Researcher: An exposed tryptophan marks a mostly helical site on a phage tail assembly chaperone-like domain-containing protein from Moritella viscosa, and the binder is a nanobody.

The target sequence is: MQENNTNSELGYLDAEMANETKWSTVRVIRDAKLKATDWLVIKYMGSGESLPDAWKQYRSTLRDIPQSGVEPDAIVWPLKPAIS

The starting nanobody is: EVQLVESGGGLVQPGGSLRLSCAASGVTIKKESHGWFRQAPGKGREFVATHSSSVEERRTNYADSVKGRFTISRDNAGNSVYLQMNSLRAEDTAVYYCLFSKDLLLDDGRFPAYWGQGTQVTVSS

How do they meet?

Modeller: A structure prediction model supplies every structure and binding outcome here, so nothing is measured. Numbering is sequential along each chain, rather than by an antibody scheme. The tryptophan, target Trp39, touches binder Thr50 and Asn61. Nearby, target Ile42 meets side chains from all three CDR loops and the framework.

Researcher: The first trial pairs S54T in CDR2 with L99N in CDR3. What happens?

Modeller: Predicted binding is weaker, so the start remains the working design. Binder Ser54 originally touches target Lys35 and Ala36, and binder Leu99 rests on target Ile42. The variant has no reliable pose, and neither edit can be singled out.

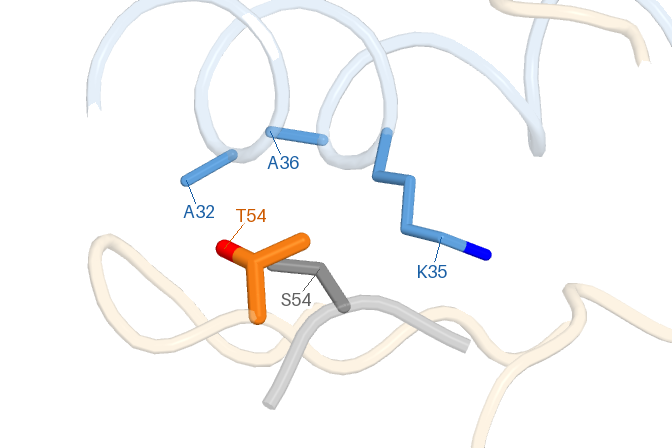
S54T beside target Ala32, Lys35 and Ala36, with the old side chain gray, the new one orange and target residues blue. In every panel, a dashed line is a polar contact in that particular model; only those that persist from model to model count as bonds in the text.

Researcher: What about L99V with L104E, both in CDR3?

Modeller: The pair comes out behind in the prediction, again without a dependable pose. In the working design, Leu104 lies against target Asp38, Val41 and Ile42, and its backbone hydrogen-bonds to target Arg59. Glutamate might be repelled by that aspartate, but the shorter valine could also matter.

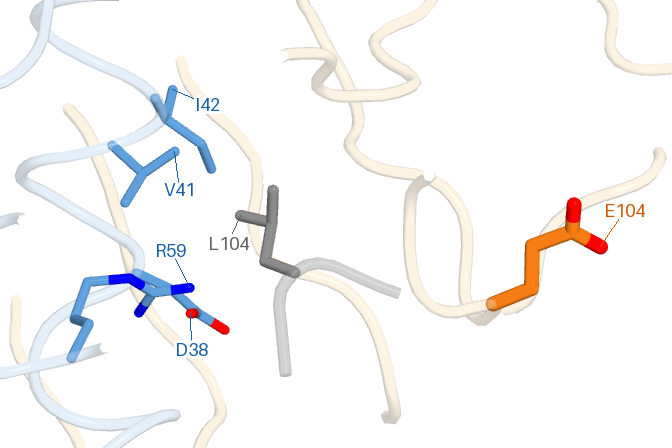
L104E, overlaid on the earlier pose, near target Asp38, Val41, Ile42 and Arg59.

Researcher: And S52D in CDR2 with L104I?

Modeller: That variant is less likely to bind, by the model, and its placement is uncertain. Binder Ser52 ordinarily hydrogen-bonds to the backbone of target Lys35. Aspartate lacks serine's hydroxyl donor, while isoleucine shifts leucine's branch toward the backbone, so either could interfere.

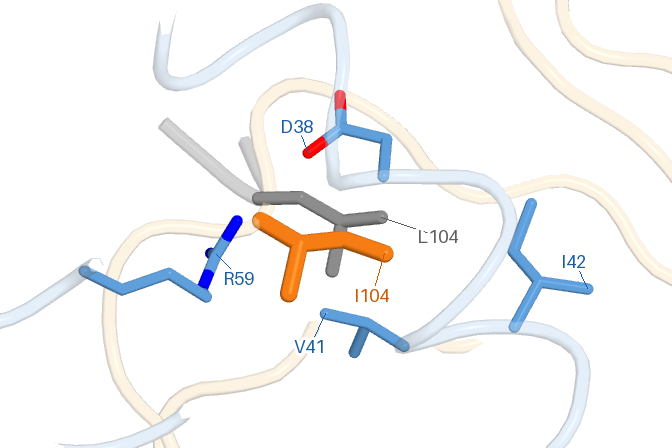
L104I with target Asp38, Val41, Ile42 and Arg59.

Researcher: Suppose S52D comes with L104V instead?

Modeller: It scores below the working design, with no trustworthy pose. Valine has less reach toward target Val41 and Ile42, though the recurring S52D is also a suspect.

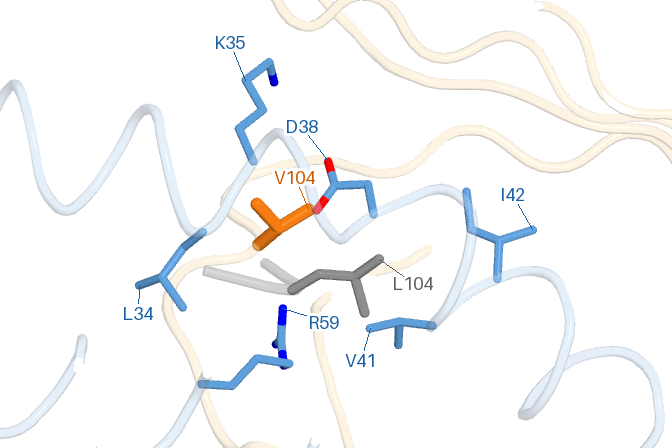
L104V among target Leu34, Lys35, Asp38, Val41, Ile42 and Arg59.

Researcher: How does R59F in CDR2 fare with L99E?

Modeller: Predicted binding is about the same, and neither is kept. Binder Arg59 only grazes target Trp39, whereas phenylalanine packs against it. Binder Glu99 largely lets go of target Ile42, which binder Ser101 now touches. Gains and losses may cancel, but leucine at 99 appears dispensable in this combination.

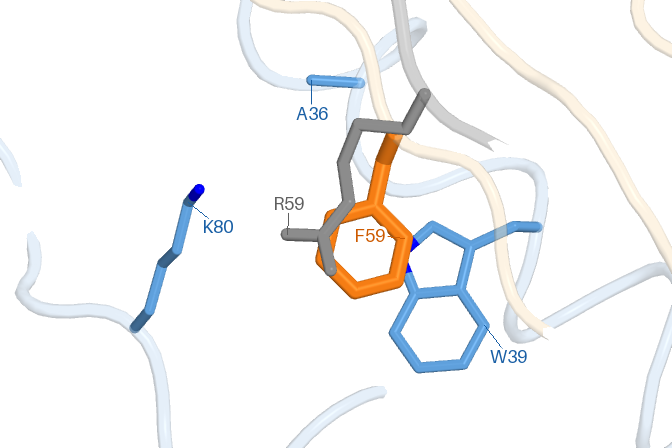
R59F near target Ala36, Trp39 and Lys80.

Researcher: What does L104I do alone?

Modeller: It comes out level in the prediction and is set aside. Isoleucine keeps target Asp38, Val41 and the backbone bond to target Arg59. It loses target Ile42, which binder Ser101 picks up. This tolerance points toward S52D, alone or in combination, as the trouble in their joint trial.

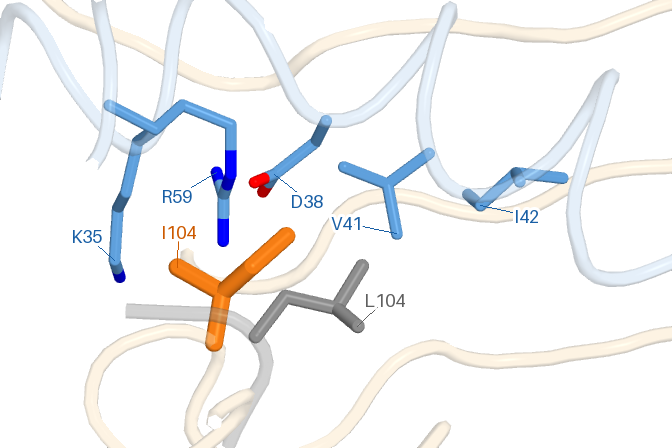
L104I beside target Lys35, Asp38, Val41, Ile42 and Arg59.

Researcher: And R59K?

Modeller: The model finds it about as likely to bind, and arginine stays. Lysine preserves the charge but makes no lasting contact, suggesting that arginine's brush with target Trp39 contributes little.

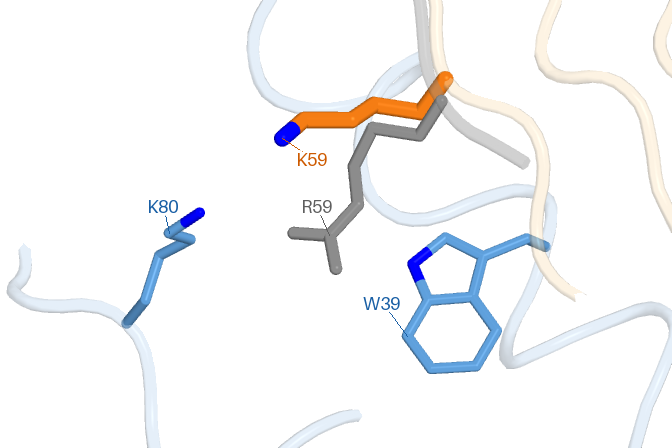
R59K with target Trp39 and Lys80.

Researcher: What comes of A113L in CDR3?

Modeller: Predicted binding hardly moves, so the edit is dropped. Leucine reaches target Met45, which alanine only skims, and binder Asp107 gains a backbone hydrogen bond to target Arg63. Leucine suits methionine chemically, yet the added contacts bring no clear benefit.

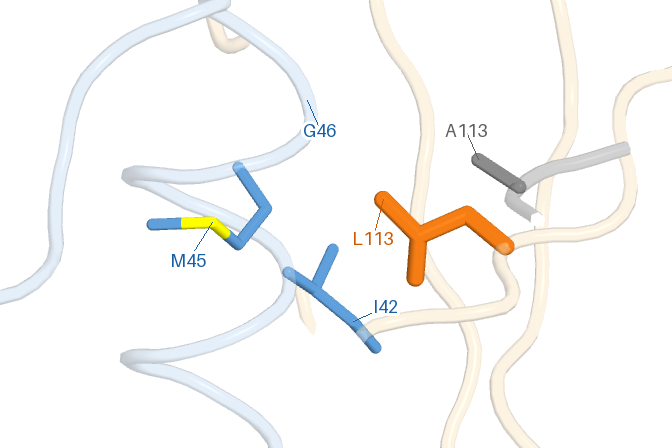
A113L near target Ile42, Met45 and Gly46.

Researcher: How about D108F, in the same loop?

Modeller: It ties with the working design in the prediction and is not adopted. Aspartate scarcely meets target Arg59 and Arg63, while phenylalanine lies against the latter. Aromatic rings can pair well with arginine, but this may merely replace a loose charge attraction.

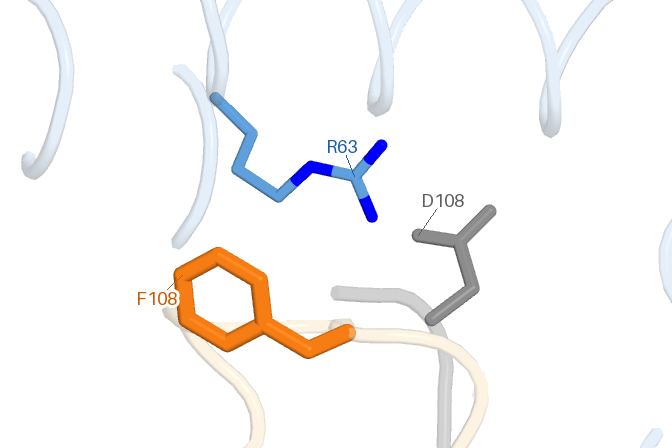
D108F beside target Arg63, with the old binder overlaid on the new pose.

Researcher: And E56W in CDR2?

Modeller: Predicted binding is essentially unchanged, and glutamate stays. Both side chains touch target Ala32, so the large ring finds no additional partner.

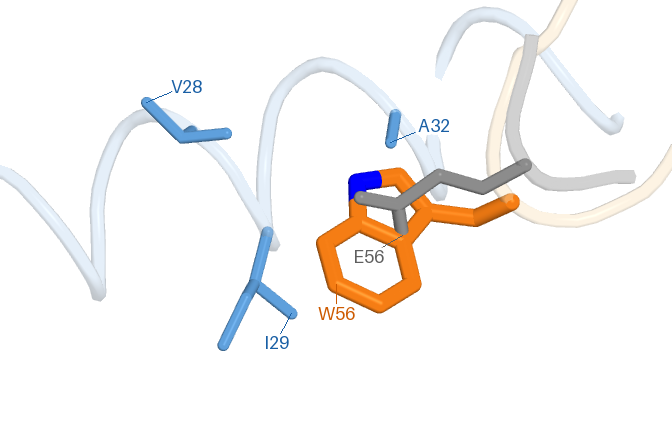
E56W near target Val28, Ile29 and Ala32.

Researcher: What happens with R59N?

Modeller: It comes out ahead in the prediction and becomes the working design. Asparagine trades a faint touch on target Trp39 for one on Ala36. Elsewhere, the backbones of binder Leu104 and Leu106 gain hydrogen bonds to target Arg63, while binder Glu57 loses its salt bridge to target Lys80. Since phenylalanine, paired with L99E, also removes the charge without benefit, smaller size may help the nanobody settle differently.

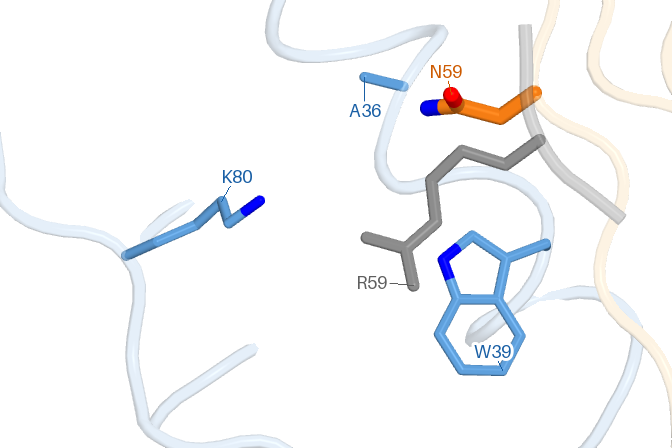
R59N with target Ala36, Trp39 and Lys80.

Researcher: On that background, what does L104P do?

Modeller: Predicted binding is weaker, so leucine stays. Proline only brushes target Asp38, giving up Val41, Ile42 and the backbone bonds to target Arg59 and Arg63. Binder Ser52 also loses its hydrogen bond, and the return of the Glu57 salt bridge does not compensate. Proline's short reach and constrained backbone plausibly disrupt the loop.

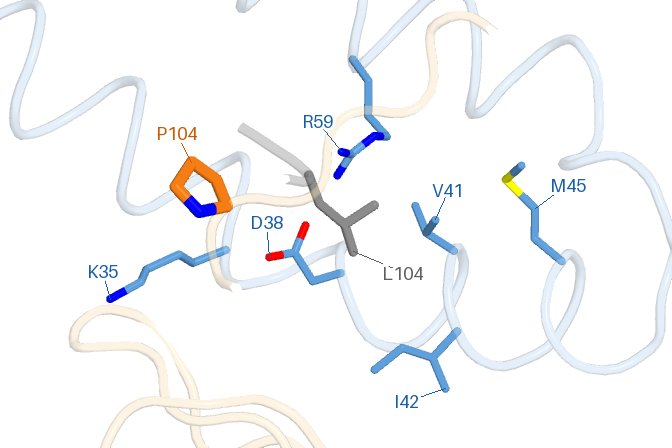
L104P among target Lys35, Asp38, Val41, Ile42, Met45 and Arg59.

Researcher: And E56Y?

Modeller: The prediction puts it on a par with the working design, which stands. Glutamate has no stable contact here, whereas tyrosine rests on target Ile29 and Ala32. However, binder Ser33 loses target Ile42, and binder Ser101 and Ala113 lose target Met45, perhaps offsetting the gains.

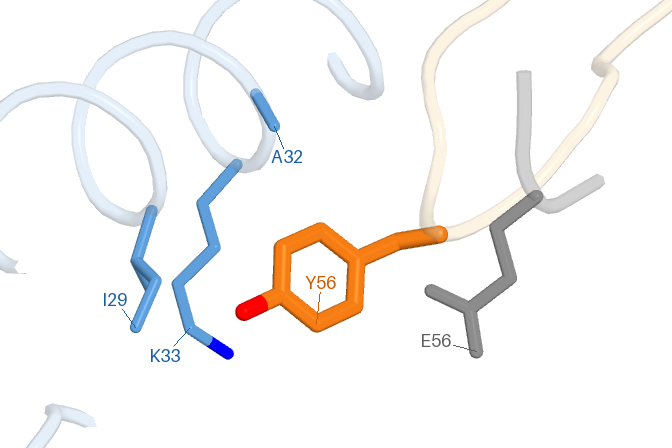
E56Y near target Ile29, Ala32 and Lys33, with the old binder overlaid on the new pose.

Researcher: How does S33I in CDR1 fare with S54D?

Modeller: This design is more likely to bind, by the model, and both edits carry forward. Binder Ile33 gives up serine's hydrogen bond to target Asp38 but still contacts it and Ile42, now with more hydrocarbon. Binder Asp54 turns a simple contact with target Lys35 into a salt bridge. Binder Phe47 also gains target Trp39, while Ser52 loses its hydrogen bond. Both edits make chemical sense, and the credit cannot be divided.

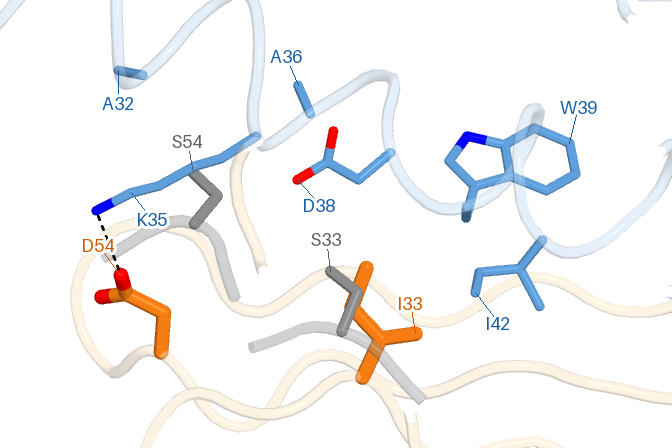
S33I and S54D with target Ala32, Lys35, Ala36, Asp38, Trp39 and Ile42.

Researcher: What about E57S in CDR2?

Modeller: Predicted binding holds steady, and glutamate is retained. Both residues touch target Lys35, so the charge seems to matter little in this pose.

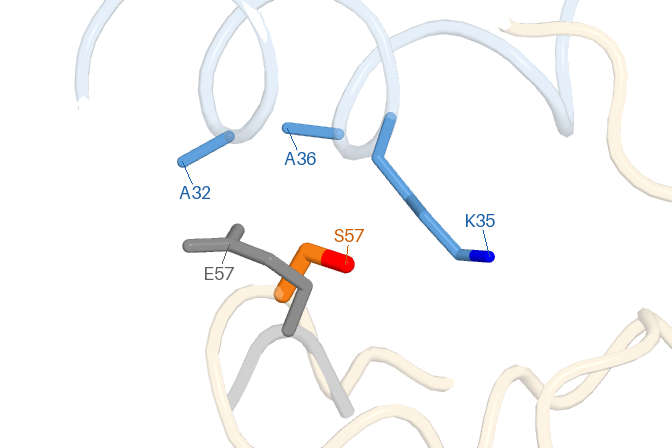
E57S beside target Ala32, Lys35 and Ala36.

Researcher: And L106Y in CDR3?

Modeller: It scores about the same in the prediction and is left out. Leucine's backbone hydrogen bond to target Arg63 gives way to glancing contacts with target Val41, Met45 and Arg63. The ring finds no snug seat.

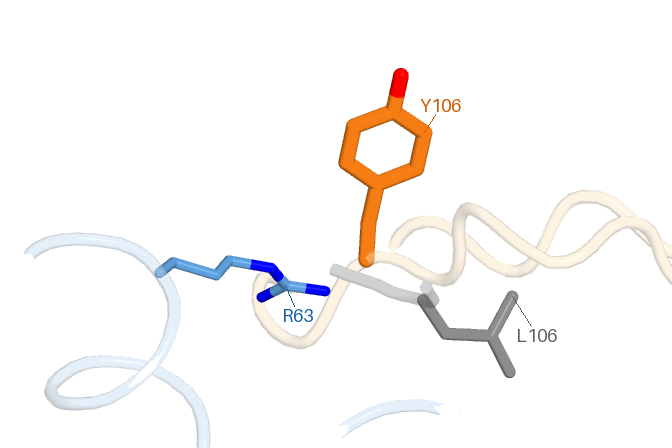
L106Y near target Arg63, with the old binder overlaid on the new pose.

Researcher: What if E56Y comes with F111V in CDR3?

Modeller: Predicted binding is stronger, and the working design takes both. Binder Tyr56 lies across target Ala32, Lys33 and Ala36, where glutamate has no lasting hold. Binder Val111 keeps phenylalanine's contacts with target Ile42 and Met45 but leaves Gly46. Binder Arg58 gains target Trp39, Glu57 regains its bridge to target Lys80, and binder Thr50 loses target Ile42. The smaller valine may permit a better fit, but it never appears alone, and the neutral E56Y trial has a different background.

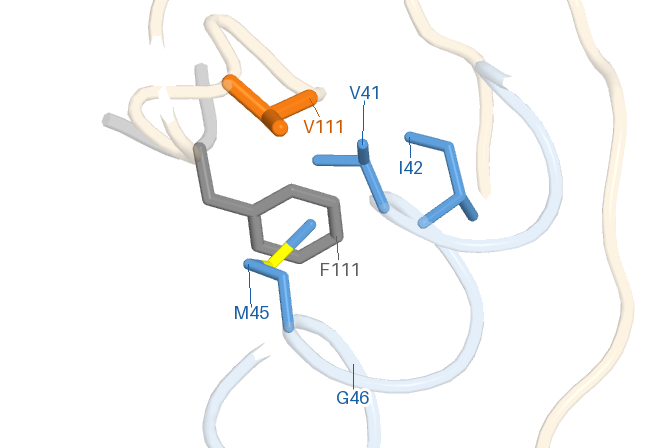
F111V with target Val41, Ile42, Met45 and Gly46.

Researcher: Which design is best overall?

Modeller: This last one, carrying S33I, S54D, E56Y, R59N and F111V. It comes out far ahead of the start in the prediction, with a moderately confident interface.

Its sequence is: EVQLVESGGGLVQPGGSLRLSCAASGVTIKKEIHGWFRQAPGKGREFVATHSSDVYERNTNYADSVKGRFTISRDNAGNSVYLQMNSLRAEDTAVYYCLFSKDLLLDDGRVPAYWGQGTQVTVSS

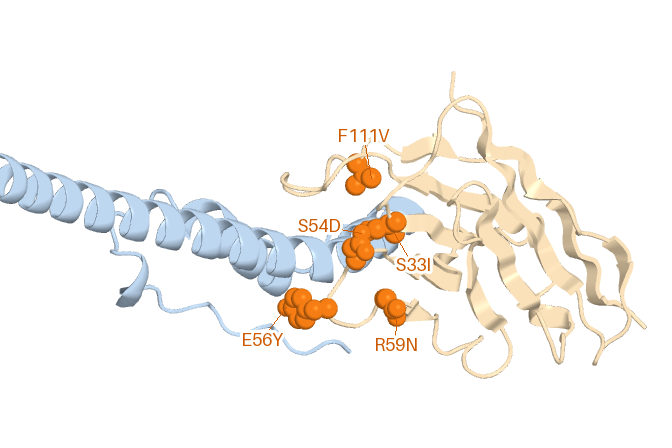
The final complex, with the target pale blue, the binder pale orange and the changed side chains as orange spheres.

Researcher: So what does this target want from a binder?

Modeller: The predictions favor hydrophobic cover around target Ile42, supplied by binder Ile33, Phe37, Leu99 and Val111. Target Trp39 takes an aromatic ring and long or polar neighbors, from binder Phe47, Arg58 and Asn61. Binder Tyr56 covers the alanine patch, framework Arg45 and Phe47 hydrogen-bond to target Ser47, and binder Leu104 and Leu105 end up along target Lys35, Asp38 and Val41.

They also favor small, neutral asparagine at binder position 59. Acidic residues at 54 and 57 can meet target lysines, although the Asp54 bridge is absent from the final pose. Avoid proline at 104, and be wary of glutamate there or aspartate at 52, both seen only in pairs. Extra bulk alone at 56, 106, 108 or 113 brings no predicted gain.